# Side-chain changes in a nanobody modelled against an LpdD-like chaperone-like domain

A binder at this site had to cover exposed hydrophobic side chains on a helical surface while accommodating the acidic and basic groups around them. The target was an LpdD-like chaperone-like domain-containing protein from Peptococcaceae, and the binder was a nanobody (VHH). All structures and binding effects described here, however plausible, were computed rather than measured.

Target sequence: MAKSSTIQLATGSGRFRISLLLYDTGSGLHGFLVGGDKPHVGGVVLALPRPSLSGHGVGVDCYITPVPGHKDTEVARPLAEKLARVLNQVVVISAGIHLEKLSPDELVQVEEGCDSLAVQALAALRSS

Starting nanobody: EVQLVESGGGLVQAGGSLRLSCVASGITIKGDILAWYRQPPGNERDWVATIDGGKTFYADSVKGRFTVSRDNAKNTLYLQMNSLEPEDTATYYCWDIENNIWGQGTLVTVSS

In silico complex, binder last:
Amino acid sequence: MAKSSTIQLATGSGRFRISLLLYDTGSGLHGFLVGGDKPHVGGVVLALPRPSLSGHGVGVDCYITPVPGHKDTEVARPLAEKLARVLNQVVVISAGIHLEKLSPDELVQVEEGCDSLAVQALAALRSS
Amino acid sequence: EVQLVESGGGLVQAGGSLRLSCVASGITIKGDILAWYRQPPGNERDWVATIDGGKTFYADSVKGRFTVSRDNAKNTLYLQMNSLEPEDTATYYCWDIENNIWGQGTLVTVSS
Repeated sequence: MAKSSTIQLATGSGRFRISLLLYDTGSGLHGFLVGGDKPHVGGVVLALPRPSLSGHGVGVDCYITPVPGHKDTEVARPLAEKLARVLNQVVVISAGIHLEKLSPDELVQVEEGCDSLAVQALAALRSS
Repeated sequence: EVQLVESGGGLVQAGGSLRLSCVASGITIKGDILAWYRQPPGNERDWVATIDGGKTFYADSVKGRFTVSRDNAKNTLYLQMNSLEPEDTATYYCWDIENNIWGQGTLVTVSS
């Protein structure tokens, strides 16, 4: 009945290559954010849109379940939050980026990659 | 009437600079997530840069050469493009992600 679609996106190169697979249900998104040398499951972020507390636009509450010892959800949270806020839809992201021994500069590169994926996803979802 | 209007495009030699402007009317862009995209001739629209609050993000191909900025008093988004290369030739679009509004585009042609 409802048409569902899969969106597959990637950005970056080498060890900073990250990819996002989204399944669009029509009323929410399931996503898998993976990257680095050893893709895995490092945690889950659930982003729930709500009316903004200021009365202007959409706010988002995030619920995070990290796998102990992994920081993947720290990178995935801004991505999930942005998608949920702009689309006003529930978003869940399972994240598995190999993040061990990242320098501060390298972490910035990964964060920039995630922002790129969020914007690309919004463009794909809103252009149709 | 809600519009985003790009300007500042044109023909420039490789190594040159251009500053693109995107003026919003009918909406206030303060606080919005705003982006620049570009569409090279015969190709798909590619992400260039995003400004989200006080944070800016850039595609690898333009990092260090392009700077996105916003002047809330003028309700205007800017893209400063330095060290232009022929591969930067494209129609450049601004996008207010929050309101899902695109501009009509401004053409940048970089000659070798």

Residues were numbered sequentially along each chain, not by an antibody scheme. Every change was made in the nanobody, and each mutant was compared with the running best, initially the starting design.

## D52S/N100E

Asp52 in CDR2 formed a salt bridge with target Lys82 but lay near the like-charged target Asp115. Asn100 in CDR3 rested against target Arg126.

The mutant was predicted to bind far worse and had no reliable pose. Losing the salt bridge may have contributed, although the changes were not separated.

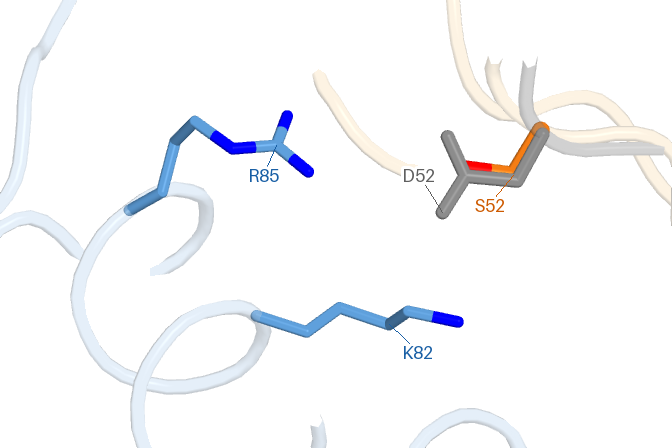
D52S overlaid on the earlier pose near target Lys82 and Arg85, with the old side chain gray, the new one orange and target residues blue. The close-ups each come from a single predicted structure, whose polar contacts are dashed; the text counts only contacts that most of the models share.

## D52N

This change alone replaced the carboxylate paired with target Lys82 by a neutral amide of similar size.

Predicted binding was much weaker, and no convincing complex emerged. In the starting design, attraction to Lys82 apparently outweighed repulsion from Asp115.

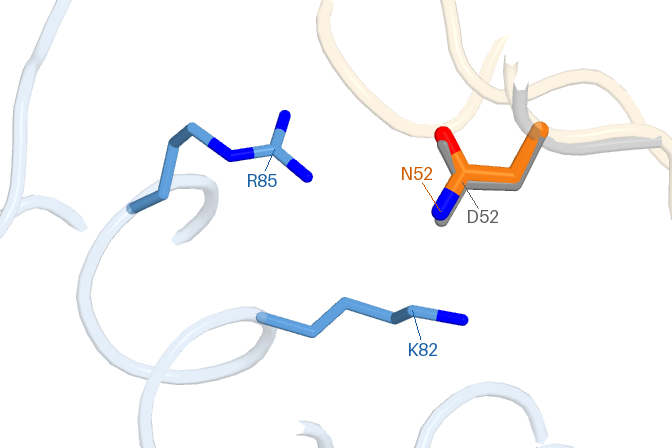
D52N overlaid on the earlier pose beside target Lys82 and Arg85.

## T50F/D52S

Thr50 in CDR2, which touched target Val119, became aromatic, while Asp52 again gave up its charge opposite Lys82.

The pair was expected to enhance affinity and became the running best. In a shifted pose, Phe50 spanned target Ser116, Val119 and Gln120, and Ser52 hydrogen-bonded to Lys82. Nanobody Ile33, Phe57 and Trp95 reached Val119, Ser116 and Ser127, respectively, while framework Tyr37 left Ala123. Broader packing plausibly made the salt bridge dispensable, though neither change could be credited alone.

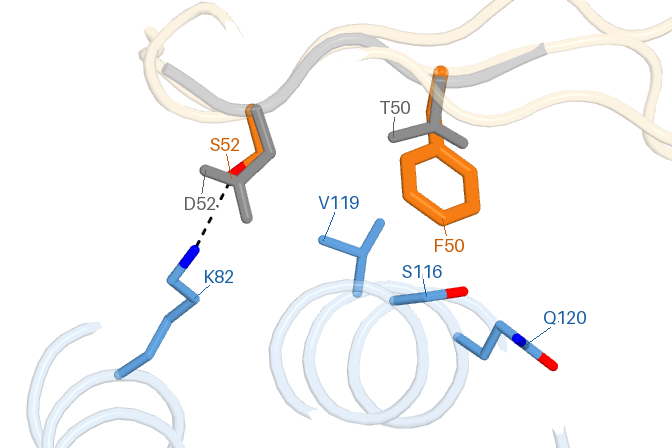
T50F/D52S with target Lys82, Ser116, Val119 and Gln120, the old binder overlaid on the new pose.

## F50L/N100D

Leucine replaced the ring covering target Ser116, Val119 and Gln120, and aspartate replaced the amide beside target Arg126.

The combination was predicted to be severely damaging, leaving the binding mode uncertain. Leucine may have covered the helix less well, and an acid near Arg126 evidently did not guarantee a useful salt bridge.

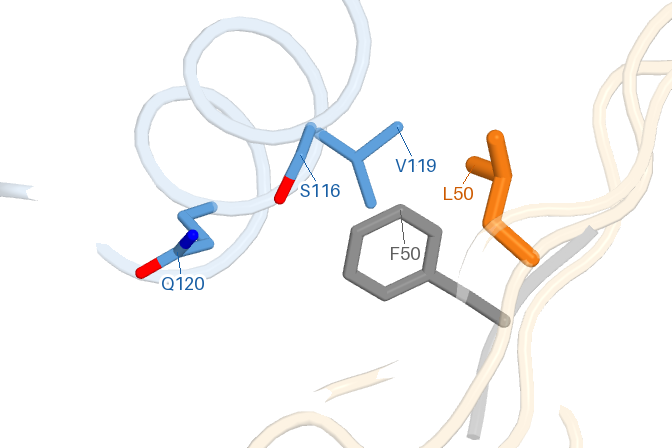
F50L beside target Ser116, Val119 and Gln120.

## K55R

Lys55 in CDR2 formed a salt bridge with target Asp115, and arginine preserved its charge.

This mutant was predicted to bind better and was carried forward. Arg55 hydrogen-bonded to the backbone of target Glu111 and lay against Glu112. Its longer reach and flat guanidinium group probably suited this acidic stretch.

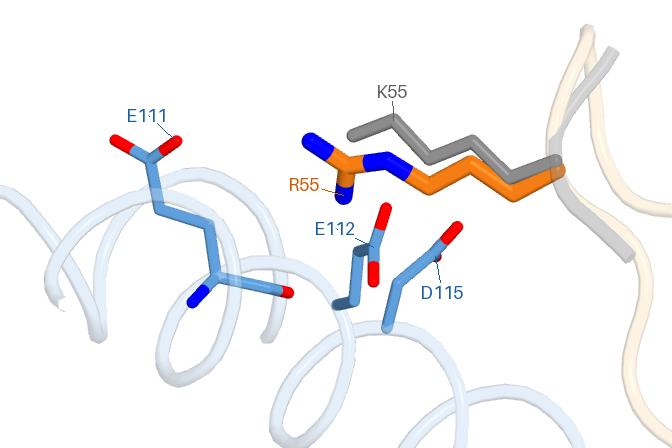
K55R with target Glu111, Glu112 and Asp115.

## F57L

Phe57 in CDR2, which leaned on target Ser116, was exchanged for a smaller, branched side chain.

The change was expected to reduce affinity. Leu57 only grazed Ser116, suggesting that it filled the space less well than the ring.

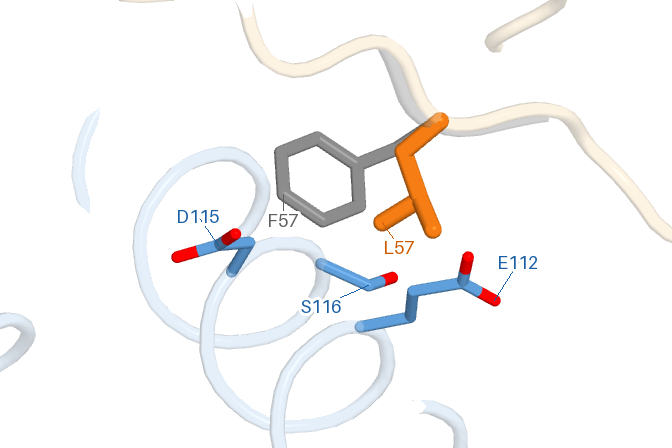
F57L near target Glu112, Asp115 and Ser116, the old binder overlaid on the new pose.

## F50T/I97L

Phe50, then contacting target Val119 and Gln120, reverted to threonine. Ile97 in CDR3 lay against target Leu122 and Ala123, with a backbone hydrogen bond to Arg126.

Predicted binding was weaker. Leu97 preserved the isoleucine's contacts, whereas Thr50 reached only Val119, making reduced coverage at position 50 the likelier cause.

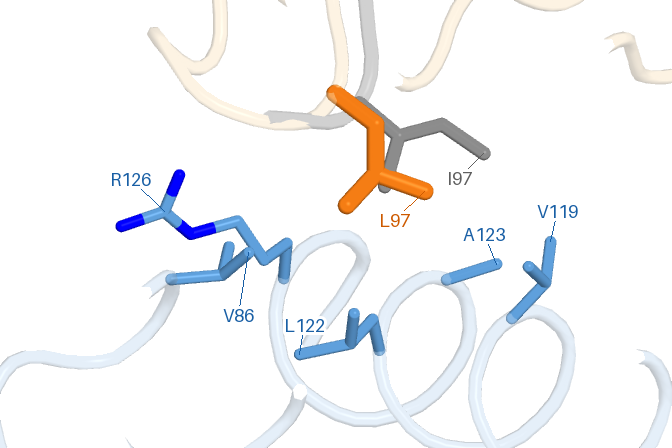
I97L among target Val86, Val119, Leu122, Ala123 and Arg126.

## F50M/R55P

Methionine replaced the ring over target Val119 and Gln120, and proline replaced the arginine engaging target Glu111 and Glu112.

The mutant was predicted to bind much worse and could not be placed with confidence. Either lost aromatic packing or a proline-constrained CDR2 could have been responsible.

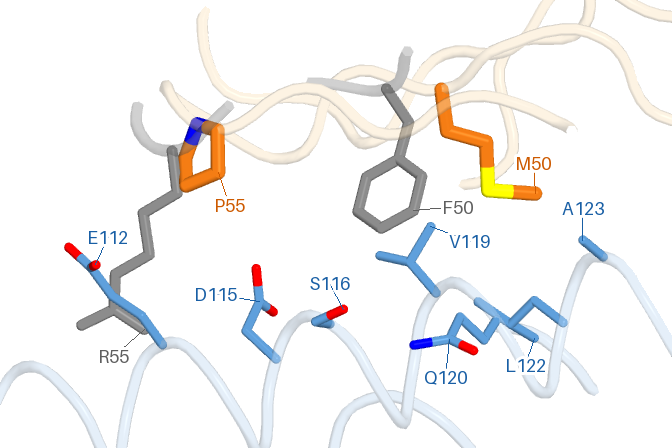
F50M/R55P facing target Glu112, Asp115, Val119 and Gln120.

## I33P/I97Y

Ile33 in CDR1 touched target Lys82 and Val119, while Ile97 contacted Leu122, Ala123 and Arg126. Both aliphatic side chains were replaced by rings.

A large loss of affinity was expected, and modelling gave no dependable pose. Proline may have distorted CDR1, or tyrosine may have crowded the helix.

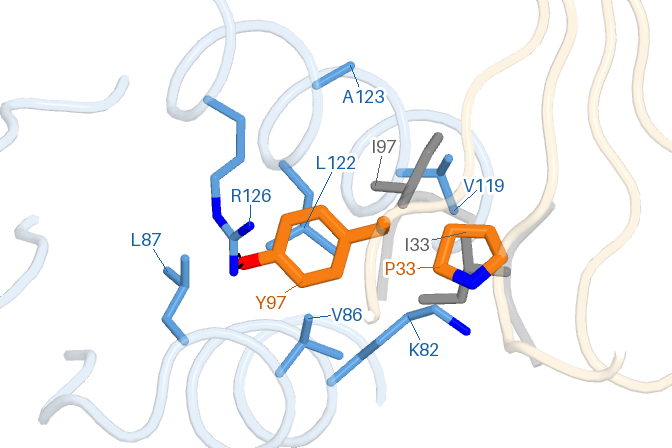
I33P/I97Y near target Lys82, Val86, Val119, Leu122 and Ala123.

## I97H

Here Ile97 alone was changed, putting a polar ring in place of the hydrocarbon against target Leu122 and Ala123.

Histidine was predicted to be highly damaging, with no well-defined complex. Alongside the leucine and tyrosine mutants, this suggested that the nonpolar patch preferred an aliphatic partner.

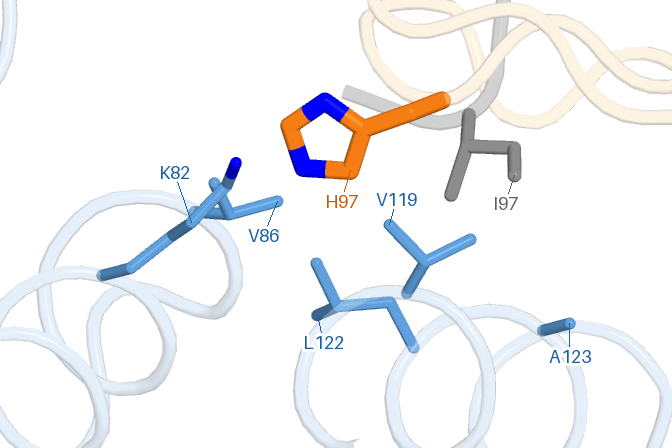
I97H beside target Val86, Val119, Leu122 and Ala123.

## F50D

A short, charged side chain replaced the phenylalanine covering target Val119 and Gln120.

The mutant was predicted to bind worse. The pose moved, Asp50 touched and hydrogen-bonded to target Ser116, and nanobody Glu98 lost contact with target Val86. The new polar bond apparently did not repay uncovering Val119.

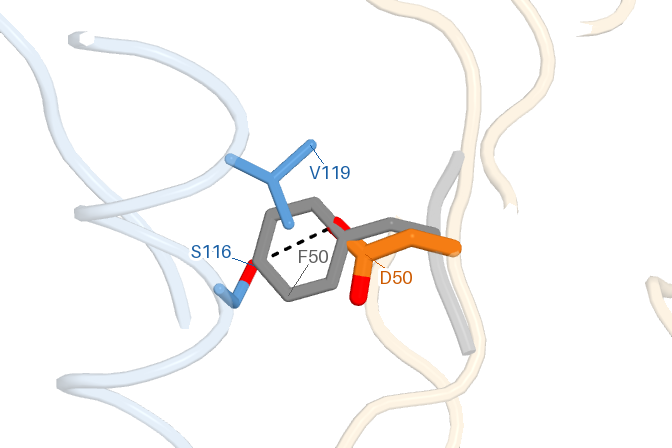
F50D near target Ser116 and Val119, the old binder overlaid on the new pose.

## R55Y

Arg55, bonded to the backbone of target Glu111 and resting on Glu112, became a neutral aromatic residue.

The change was predicted to be tolerated without benefit, so arginine stayed. Tyr55 lay across Glu112 and Asp115, where its packing may have offset the lost hydrogen bond.

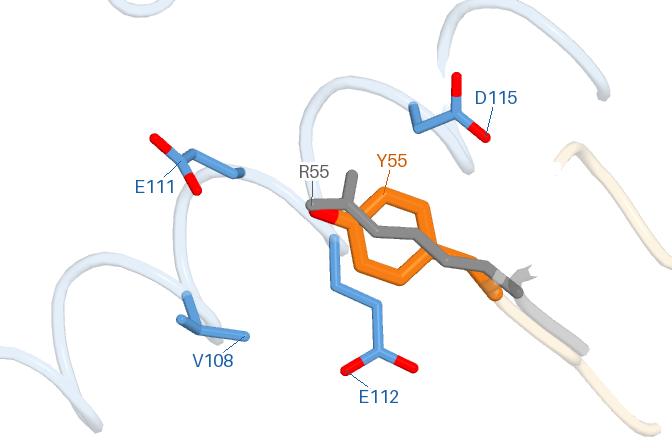
R55Y with target Val108, Glu111, Glu112 and Asp115.

## R55N/F57M

Asparagine replaced the arginine at target Glu111 and Glu112, and methionine replaced the ring against target Ser116.

Predicted binding was essentially unchanged, and the running best stood. Asn55 touched Glu112 and hydrogen-bonded to its backbone and to Asp115. Met57 maintained contact with Ser116, although nanobody Phe50 lost Gln120. Positive charge at position 55 thus seemed optional when other interactions replaced it.

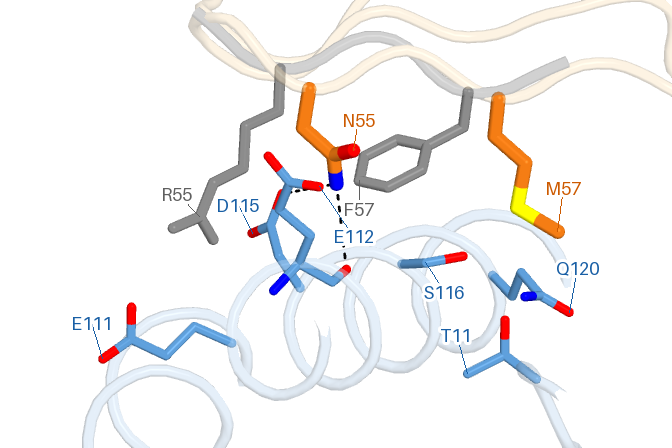
R55N/F57M near target Glu111, Glu112, Asp115 and Ser116.

## W95S

Trp95 in CDR3 extended over target Ala123, Arg126 and Ser127. Serine removed most of its bulk.

Affinity was expected to fall sharply. Ser95 made no persistent target contact, and nanobody Glu98 left Val86. Nanobody Tyr37 regained Ala123 but apparently could not replace the broad indole surface.

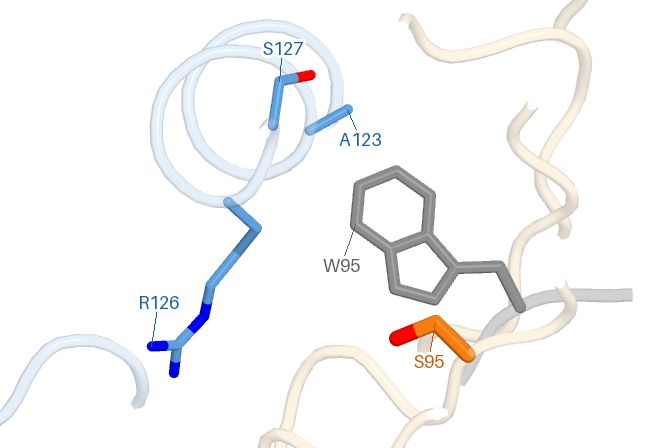
W95S opposite target Ala123, Arg126 and Ser127.

## G54D/T56L

Neither Gly54 nor Thr56 in CDR2 consistently touched the target. They became acidic and hydrophobic, respectively.

The pair was predicted to be advantageous and became the running best. Neither new residue made lasting target contact, so direct interactions did not explain the gain. An effect on loop conformation was possible but unproven.

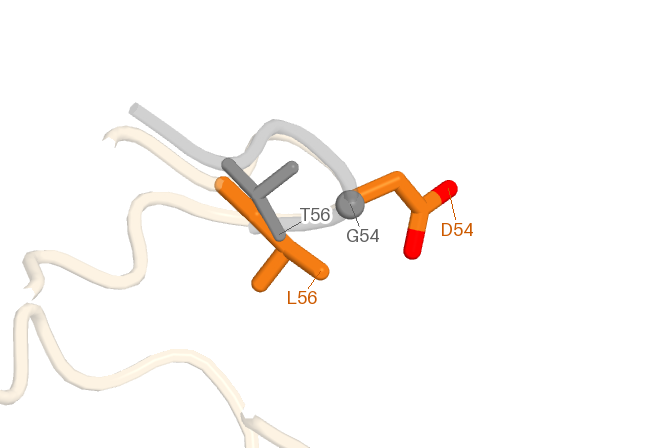
G54D/T56L, with no target residue close enough to be drawn.

## F57L/N99T

Phe57 now contacted target Asp115 and Ser116, while Asn99 in CDR3 just brushed target Arg126.

Predicted binding was far weaker. Leu57 touched Glu112, Asp115 and Ser116, but Thr99 had no stable contact, and nanobody Phe50 and Trp95 lost Ala123 and Ser127, respectively. The earlier F57L result implicated leucine, perhaps through poorer seating of the interface, without excluding a cost from N99T.

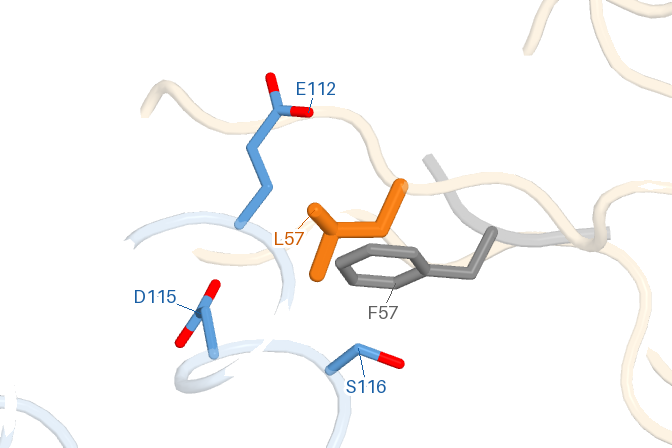
F57L beside target Glu112, Asp115 and Ser116.

## The final design

The overall best carried T50F/D52S/G54D/K55R/T56L. It was predicted to bind far better than the starting design, with a confidently modelled interface.

Final nanobody: EVQLVESGGGLVQAGGSLRLSCVASGITIKGDILAWYRQPPGNERDWVAFISGDRLFYADSVKGRFTVSRDNAKNTLYLQMNSLEPEDTATYYCWDIENNIWGQGTLVTVSS

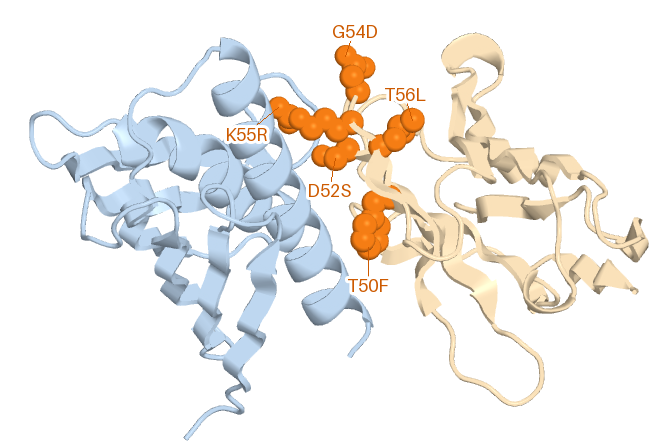
The final complex, with the target pale blue, the binder pale orange and side chains differing from the start as orange spheres.

## What the predictions favored at this site

The predictions favored broad aromatic coverage of the target helix: nanobody Phe50 over Val119, Gln120 and Ala123, and Trp95 over Ala123, Arg126 and Ser127. Aliphatic Ile97 against Leu122 and Ile33 against Lys82 and Val119 completed the core, although Ile33 was never changed alone. Phe57 covered Asp115 and Ser116, and methionine was accepted there alongside Asn55.

Around this core, nanobody Ser52 hydrogen-bonded to target Lys82 and Asp115, and Arg55 finally formed a salt bridge with Asp115, though tyrosine served comparably in an earlier background. Nanobody Glu98 paired with Arg85, while the CDR3 backbone and Asn100 engaged Arg126. Asp54 and Leu56 were favored together for reasons the contacts did not reveal.

The predictions argued against shrinking positions 50 or 95, placing leucine at 57 or a polar ring at 97, and neutralizing Asp52 in the starting design without added packing. Prolines at 33 or 55 and acids at 100 also warranted caution, although each was tried only alongside another change.